Mutations in a minibinder against a SnoaL-like domain-containing protein

The target is a SnoaL-like domain-containing protein from the Terrabacteria group.

Target sequence: MNATEVLTKYQSINSENITAQEELIVSLFDAIDSSDFELLVKYFDQDIIYQRPGYQDLIGIDKLLHFYQYDRVISSGKHHIEKIVVAEKYGSCWGQFIGVHKNGSQLNEMFADVYSFENGKIKTRRSYFFRPAI

Starting binder sequence: SKELSEDEMNSFIKLVLQKAQEVAEEGSEESEKEADKLLDVFGQGIMMLQLGEATPTEVIRYLLPHVP

Here is the predicted structure of the unmutated complex.
Amino acid sequence: MNATEVLTKYQSINSENITAQEELIVSLFDAIDSSDFELLVKYFDQDIIYQRPGYQDLIGIDKLLHFYQYDRVISSGKHHIEKIVVAEKYGSCWGQFIGVHKNGSQLNEMFADVYSFENGKIKTRRSYFFRPAI
Amino acid sequence: SKELSEDEMNSFIKLVLQKAQEVAEEGSEESEKEADKLLDVFGQGIMMLQLGEATPTEVIRYLLPHVP
């Protein structure tokens, strides 16, 4: 399912029109799932703070990109978004991630994110998982 | 037990996010910390919903005391 199809599915839940924040969240996961990590500079503020359980805070776009390029323990996968709810400054989404760990084991994890937005980009992101360090 | 509709749950979630925005609009370090606390409690509530440990109504009851 492409980004437009996902946003259309959630349109009747949140609003009649897809917002820029909703598009940003969908595009973020599409880039991550496609391993197009260089696109993340378009979605995250230069001073991004990303909090992910099991890791120290990832502060700044350079550390964020390093995490995705080298430190992330996921080799491949797909975020299946169940819901996106946004306001002007803050937003959230949640769903299920299905993928493969770099050690070869299967990942099937429920996830949730909470975001703040500034200037059309994500300024802060906090991820929630049942288990840390994935 | 009585369950909220999907539209009611979505409206409440949006209200919580809007309230966090209103709190943060004061612009002080303290008000931003307050908004962050609300967002964190909200994130924990969403995980309880995903686990099946709470219904939407129960998540709202969990969140309400934290909304200023």
């Amino acid at each position: 399912m492409n980004a437009t199809e996902v946003l259309t599915k959630y349109q009747s839940i949140n609003s009649e029109n897809i917002t820029a924040q909703e598009e940003l969240i969908v595009s973020l996961f599409d880039a991550i799932d496609s391993s197009d990590f260089e696109l993340l500079v378009k979605y995250f503020d230069q001073d991004i703070i990303y909090q992910r359980p099991g890791y120290q805070d990832l502060i700044g776009i350079d550390k964020l990109l390093h995490f995705y390029q080298y430190d992330r323990v996921i080799s491949s996968g797909k975020h299946h978004i169940e819901k996106i709810v946004v306001a002007e400054k803050y937003g959230s989404c949640w769903g299920q991630f299905i993928g493969v760990h770099k050690n070869g084991s299967q990942l099937n994890e429920m996830f949730a994110d909470v975001y703040s937005f500034e200037n059309g980009k994500i300024k802060t992101r906090r991820s929630y998982f049942f288990r840390p360090a994935i | 037990s009585k369950e909220l509709s999907e539209d009611e749950m979505n409206s409440f979630i949006k209200l919580v996010l809007q309230k966090a925005q209103e709190v943060a609009e004061e612009g002080s370090e303290e008000s931003e910390k307050e908004a962050d606390k609300l967002l964190d409690v909200f994130g924990q509530g969403i995980m309880m919903l995903q686990l099946g440990e709470a219904t939407p109504t129960e998540v709202i009851r969990y969140l309400l005391p934290h909304v200023p």

All structures and binding changes here are computed predictions, with no measurement to confirm them.

Binder Ile46, in helix 2, rests against target Trp94. What verdict would you give Ile46Met? Unfavourable; predicted binding goes down, and Ile46 stays. The mutant cannot be placed reliably on the target, so contacts offer no explanation, though flexible methionine may be harder to hold in position.

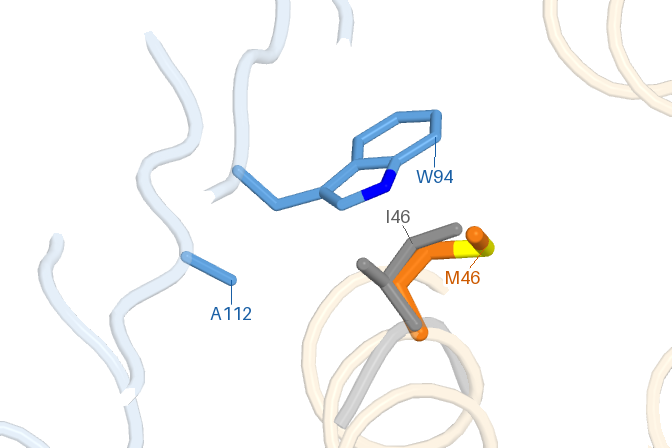
Ile46Met near target Trp94 and Ala112, with the old side chain gray, the new one orange and target residues blue. Dashes in these pictures mark polar contacts in a single prediction; only those that persist from model to model count as bonds in the text.

Binder Asp40, in helix 2, hydrogen-bonds to target Tyr128. Is Asp40Gln a neutral change? Yes, modelled binding is about the same, and Asp40 stays. Glutamine lies against target Arg126, perhaps offsetting the lost hydrogen bond, while binder Leu17 leaves target Val86.

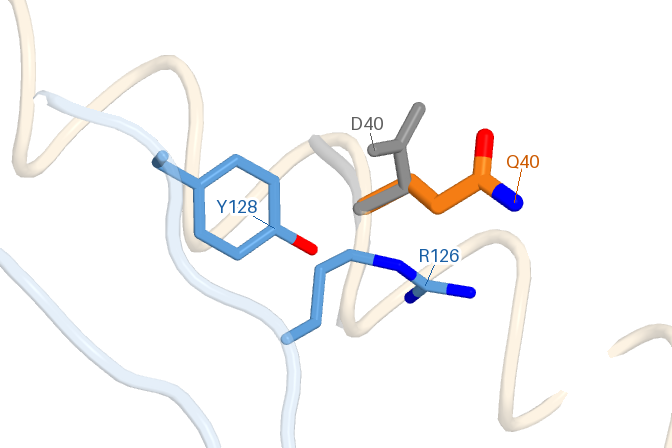
Asp40Gln near target Arg126 and Tyr128, with the old binder overlaid on the new pose.

Binder Gln21, in helix 1, hydrogen-bonds to the backbone of target Glu88 and Lys89 and touches Lys89 and Tyr90. Could Gln21Arg cost the binder some grip? Yes, the predicted grip loosens, and the mutation is dropped. No dependable bound structure emerges, but a positive charge beside target Lys89 may be unwelcome.

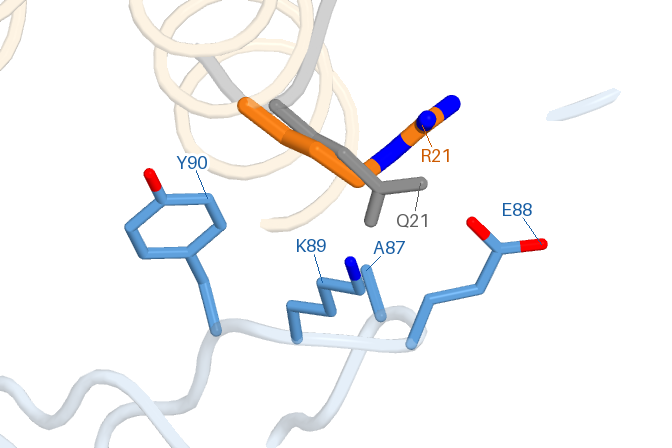
Gln21Arg near target Ala87, Glu88, Lys89 and Tyr90.

Binder Leu15, in helix 1, and Ile60, in helix 3, make no lasting target contact. Are Leu15Ala and Ile60Phe together a help, a hindrance or neither? A large predicted help, and both enter the best design so far. Neither new residue holds a target contact in this round, and binder Leu17 loses target Val86, so contacts do not explain the gain. The helices may settle together differently, but neither mutation can be credited alone.

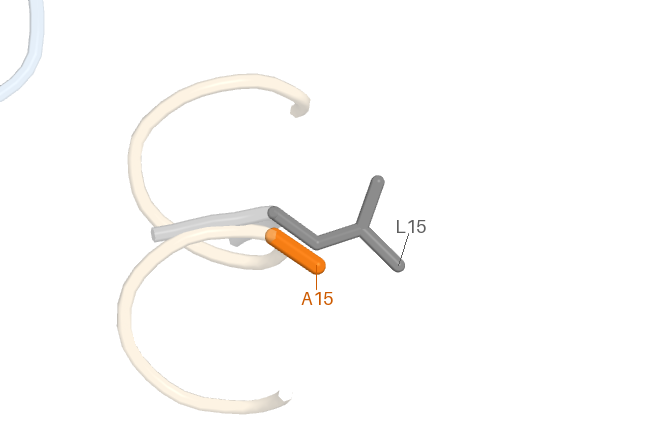
Leu15Ala, with no target residue near enough to draw.

Binder Asp40 now forms a salt bridge with target Arg126 alongside its hydrogen bond to Tyr128. How would you judge Asp40Gly? Very unfavourable; computed binding falls sharply, so Asp40 remains. Glycine only grazes those partners, and binder Met47 loses target Met110 and Phe111, although binder Leu17 regains target Val86. Lost polar bonds and a floppier helix are plausible causes.

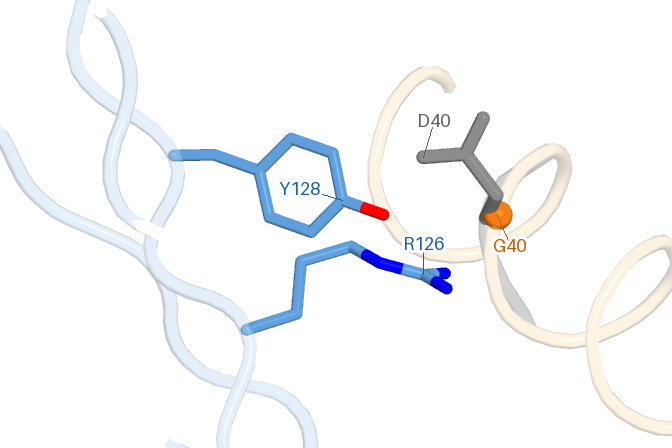
Asp40Gly near target Arg126 and Tyr128.

Asp40Glu lengthens the same binder side chain that pairs with target Arg126 and Tyr128. Is it neutral for binding? No, it is predicted to be strongly detrimental and is set aside. The salt bridge disappears, leaving a backbone hydrogen bond with target Tyr128. Binder Met47 loses target Met110, Ala112 and Phe130, while binder Asn10 gains target Lys83. Since the similarly sized glutamine is tolerated in the starting design, disturbed packing nearby seems a better explanation than length alone.

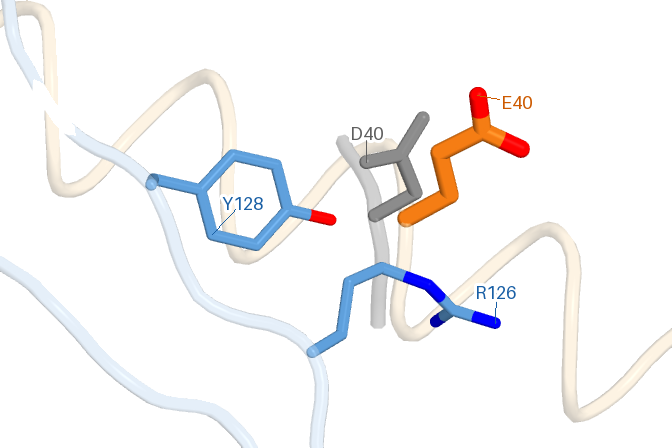
Asp40Glu near target Arg126 and Tyr128.

Binder Leu51, in helix 2, sits against target Met110 and Phe130. Could Leu51Ile weaken the binder's hold? Yes, the modelled hold weakens, and isoleucine is not kept. It touches the same two residues, so the cause is unclear, though branching next to the backbone may suit this helix less well.

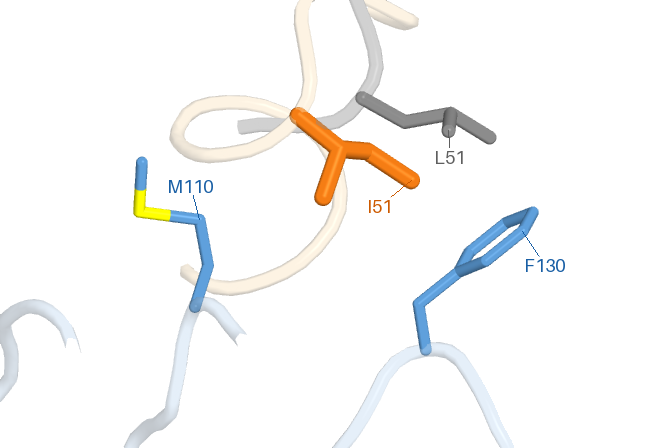
Leu51Ile near target Met110 and Phe130.

Binder Ala24, in helix 1, nestles against target Lys89. Does Ala24Leu help, hinder or do neither? It greatly hinders predicted binding, and Ala24 stays. The complex has no trustworthy arrangement, possibly because leucine is too bulky to fit beside this target loop.

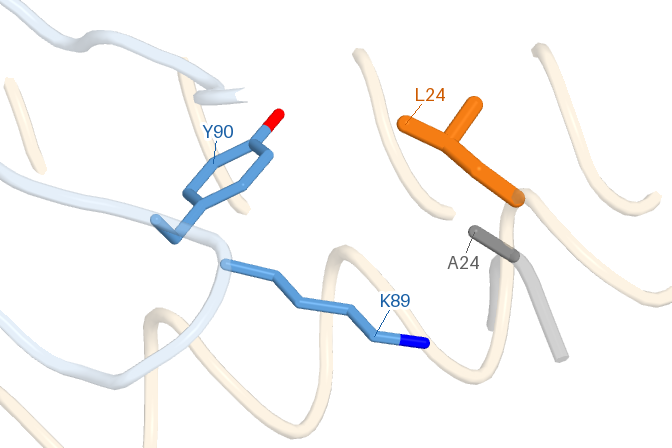
Ala24Leu near target Lys89 and Tyr90.

Binder Leu51 still contacts target Met110 and Phe130. What is your verdict on Leu51Ser? Favourable; predicted binding goes up, and Ser51 joins the best design so far. Serine retains only the contact with target Phe130. Given that isoleucine fares worse than leucine, a small polar residue may fit this spot more easily than a bulky hydrophobic one.

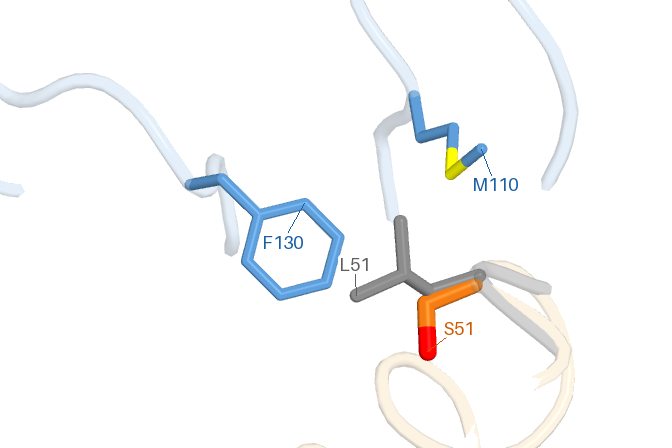
Leu51Ser near target Met110 and Phe130, with the old binder overlaid on the new pose.

Ala24Gly removes the methyl group from the binder residue beside target Lys89. Is that a neutral change? No, it is computed to be detrimental, and alanine is retained. Glycine makes no persistent target contact and generally destabilizes helices. Alanine probably offers enough bulk to reach the loop without the crowding of leucine.

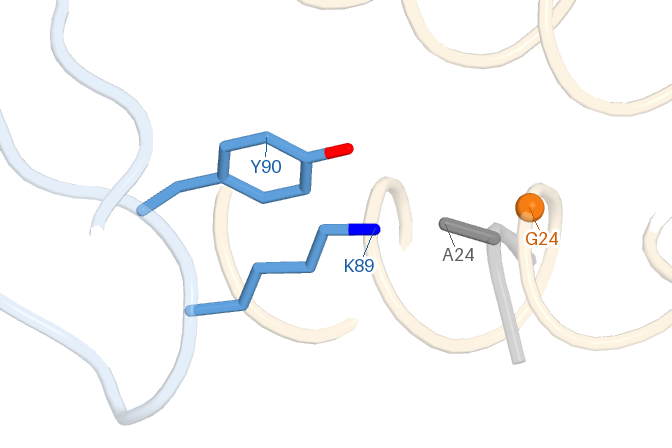
Ala24Gly near target Lys89 and Tyr90.

Binder Phe42, in helix 2, presses on target strand residues Ser92 and Val114. Could Phe42Val cost the binder some grip? No, the predicted grip tightens greatly, and Val42 is carried forward. Valine only brushes those residues, while binder Ile46 gains target Ala112 and binder Asn10 gains target Val85. Removing the ring may let the binder seat itself better on the strands.

There are apparent costs too. Binder Glu6 approaches the like-charged target Glu82, and binder Asp40 loses its salt bridge to target Arg126. Binder Met47 leaves target Met110, and binder Gln50 loses a hydrogen bond to the backbone of target Gly95.

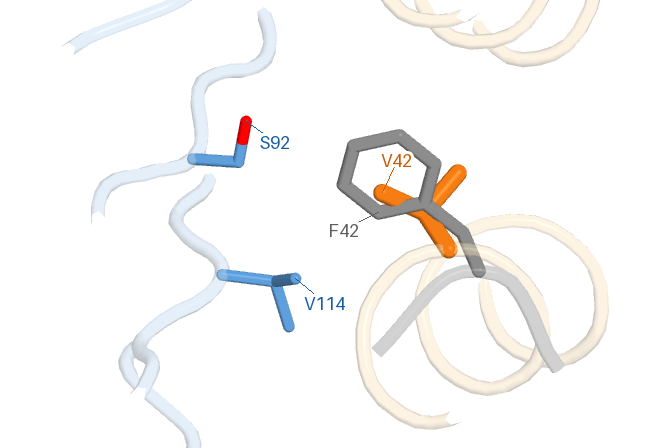
Phe42Val near target Ser92 and Val114.

Binder Leu49, in helix 2, leans on target Trp94. Would you call Leu49Phe a help, a hindrance or neither? Neither, really, in the prediction, so Leu49 stays. The new ring scarcely reaches target Trp94, while binder Gln50 regains its bond to target Gly95 and loses target Phe130. These changes may cancel out.

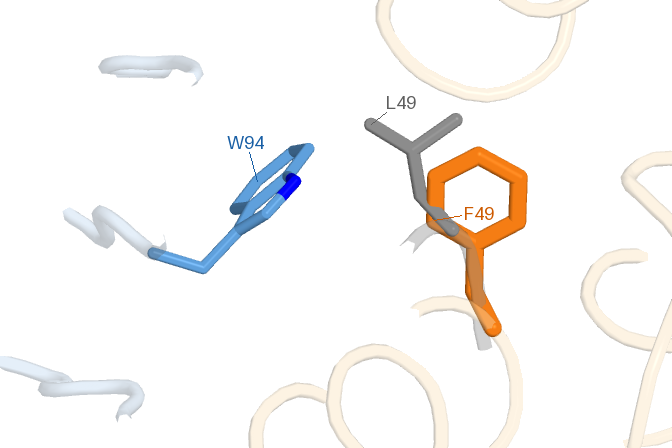
Leu49Phe near target Trp94.

Binder Gln21 now hydrogen-bonds to the backbone of target Lys89 and touches Lys89 and Tyr90. What verdict fits Gln21Tyr? Neutral; predicted binding is flat, and Gln21 stays. Tyrosine lies along target Glu88, Lys89 and Tyr90, and binder Gln18 bonds to the backbone of target Glu88. Elsewhere, binder Glu22 meets target Tyr10, binder Lys19 nears the like-charged target Lys9, and binder Glu8 leaves target Leu7. The new contacts may replace the lost bond without bringing arginine's charge to the loop.

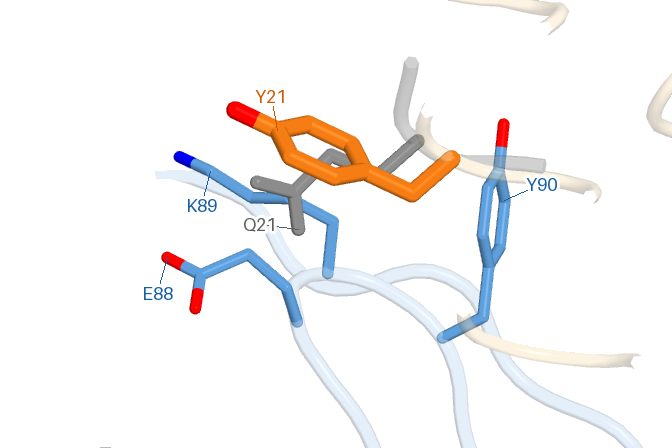
Gln21Tyr near target Glu88, Lys89 and Tyr90.

Binder Gln50, in helix 2, touches target Trp94, Met110 and Phe130 and hydrogen-bonds to the backbone of Phe111. Is Gln50Val neutral for binding? Yes, it is modelled as neutral, and Gln50 remains. Valine keeps the packing without the hydrogen bond, suggesting that covering this hydrophobic patch is what matters most here.

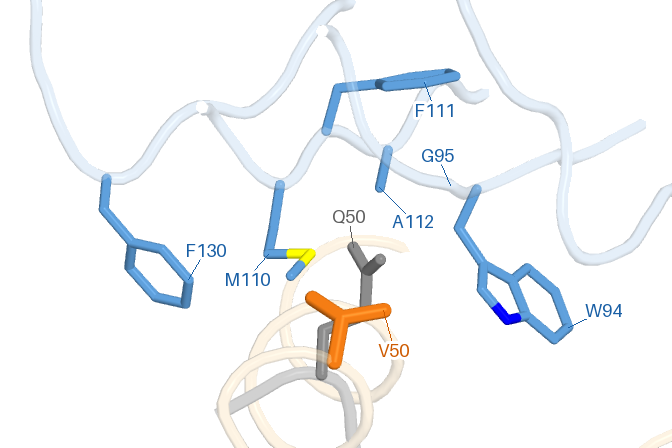
Gln50Val near target Trp94, Gly95, Met110, Phe111, Ala112 and Phe130.

Binder Val67, in the terminal loop, just skims target Tyr10. Could Val67Ile loosen the grip? Yes, the expected grip loosens, and Val67 stays. Isoleucine makes only glancing contact with target Met1, Val6 and Tyr10. Binder Gln21 gains packing and a backbone bond with target Glu88, and binder Ala24 reaches target Tyr90, but binder Leu49 leaves target Trp94. These mixed shifts give no clear cause.

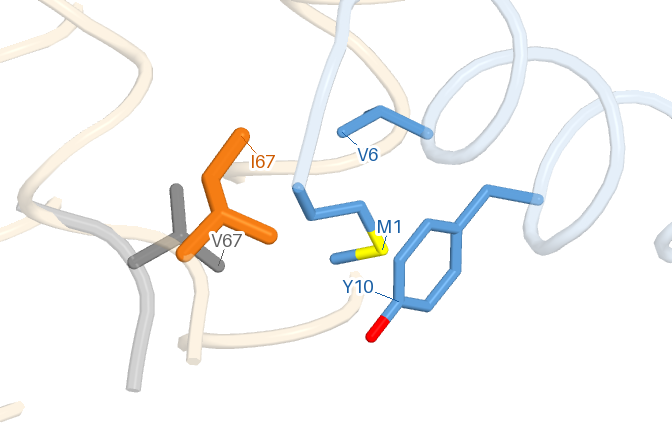
Val67Ile near target Met1, Val6 and Tyr10.

Binder Ile46 now contacts target Trp94 and Ala112. Is Ile46Tyr a help, a hindrance or neither? Neither, as computed, so Ile46 is kept. Tyrosine preserves both contacts, adds target Ser92 and Cys93, and hydrogen-bonds to Ser92. Binder Gln21 bonds to the backbone of target Glu88, but binder Ile13 loses target Trp94. A rigid ring may fill this site better than methionine, while displacing a neighbour.

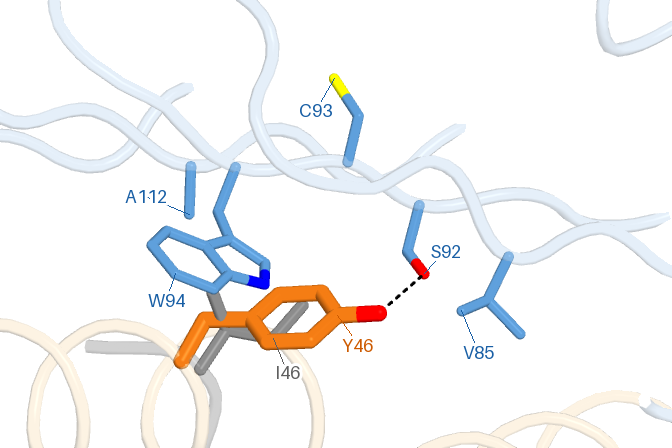
Ile46Tyr near target Val85, Ser92, Cys93, Trp94 and Ala112.

Binder Gln44, in helix 2, has only faint contact with target Tyr128. How would you rate Gln44Trp? Unfavourable; predicted binding drops, and Gln44 stays. Tryptophan settles against target Tyr128, and binder Gln21, Ala24 and Val42 gain contacts with target Glu88, Tyr90 and Val114, respectively. However, binder Leu49 loses target Trp94 and binder Gln50 loses target Phe130, so the large ring may tilt helix 2 away from that patch.

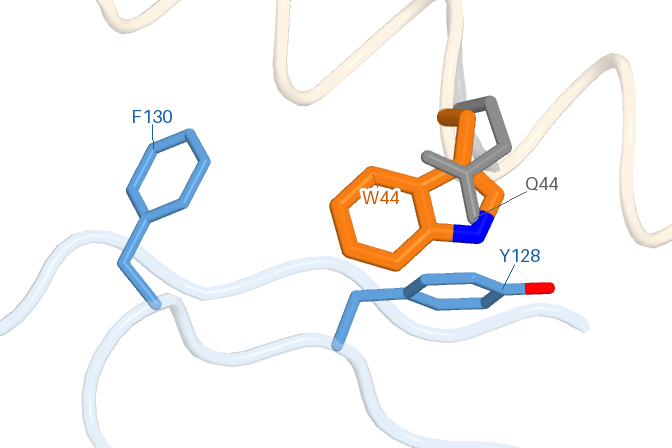
Gln44Trp near target Tyr128 and Phe130.

The best design overall carries Leu15Ala, Phe42Val, Leu51Ser and Ile60Phe, and is predicted to bind far better than the start.

Final binder sequence: SKELSEDEMNSFIKAVLQKAQEVAEEGSEESEKEADKLLDVVGQGIMMLQSGEATPTEVFRYLLPHVP

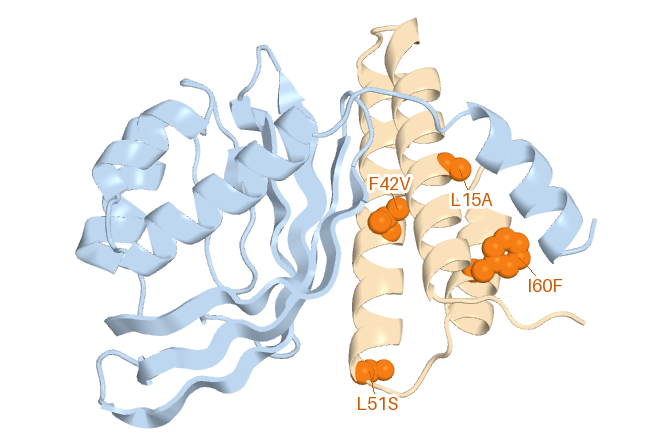
The final complex, with the target pale blue, the binder pale orange and side chains that differ from the start as orange spheres.

The predictions favour broad hydrophobic coverage of the target's strands and adjoining loops. In the confidently modelled final complex, binder Ile13, Leu17, Ala20 and Leu39 cover a surface including target Val85, Tyr90 and Val114. Binder Ile46, Met47, Leu49 and Gln50 cover the patch around target Trp94, Ala112 and Phe130. Binder Leu4, Phe12, Ala15 and Phe60 meet the target's first helix, although the benefit of Ala15 and Phe60 is seen only as a pair. Polar links join binder Asp36 to target Arg126 and binder Asp40 to target Tyr128.

On the binder, the predictions favour small side chains at several positions: alanine at 24, valine at 42 and serine at 51. They accept glutamine or tyrosine at 21, aspartate or glutamine at 40, isoleucine or tyrosine at 46, leucine or phenylalanine at 49, and glutamine or valine at 50. They weigh against arginine at 21, glycine or leucine at 24, glycine or glutamate at 40, tryptophan at 44, methionine at 46, and isoleucine at 51 or 67.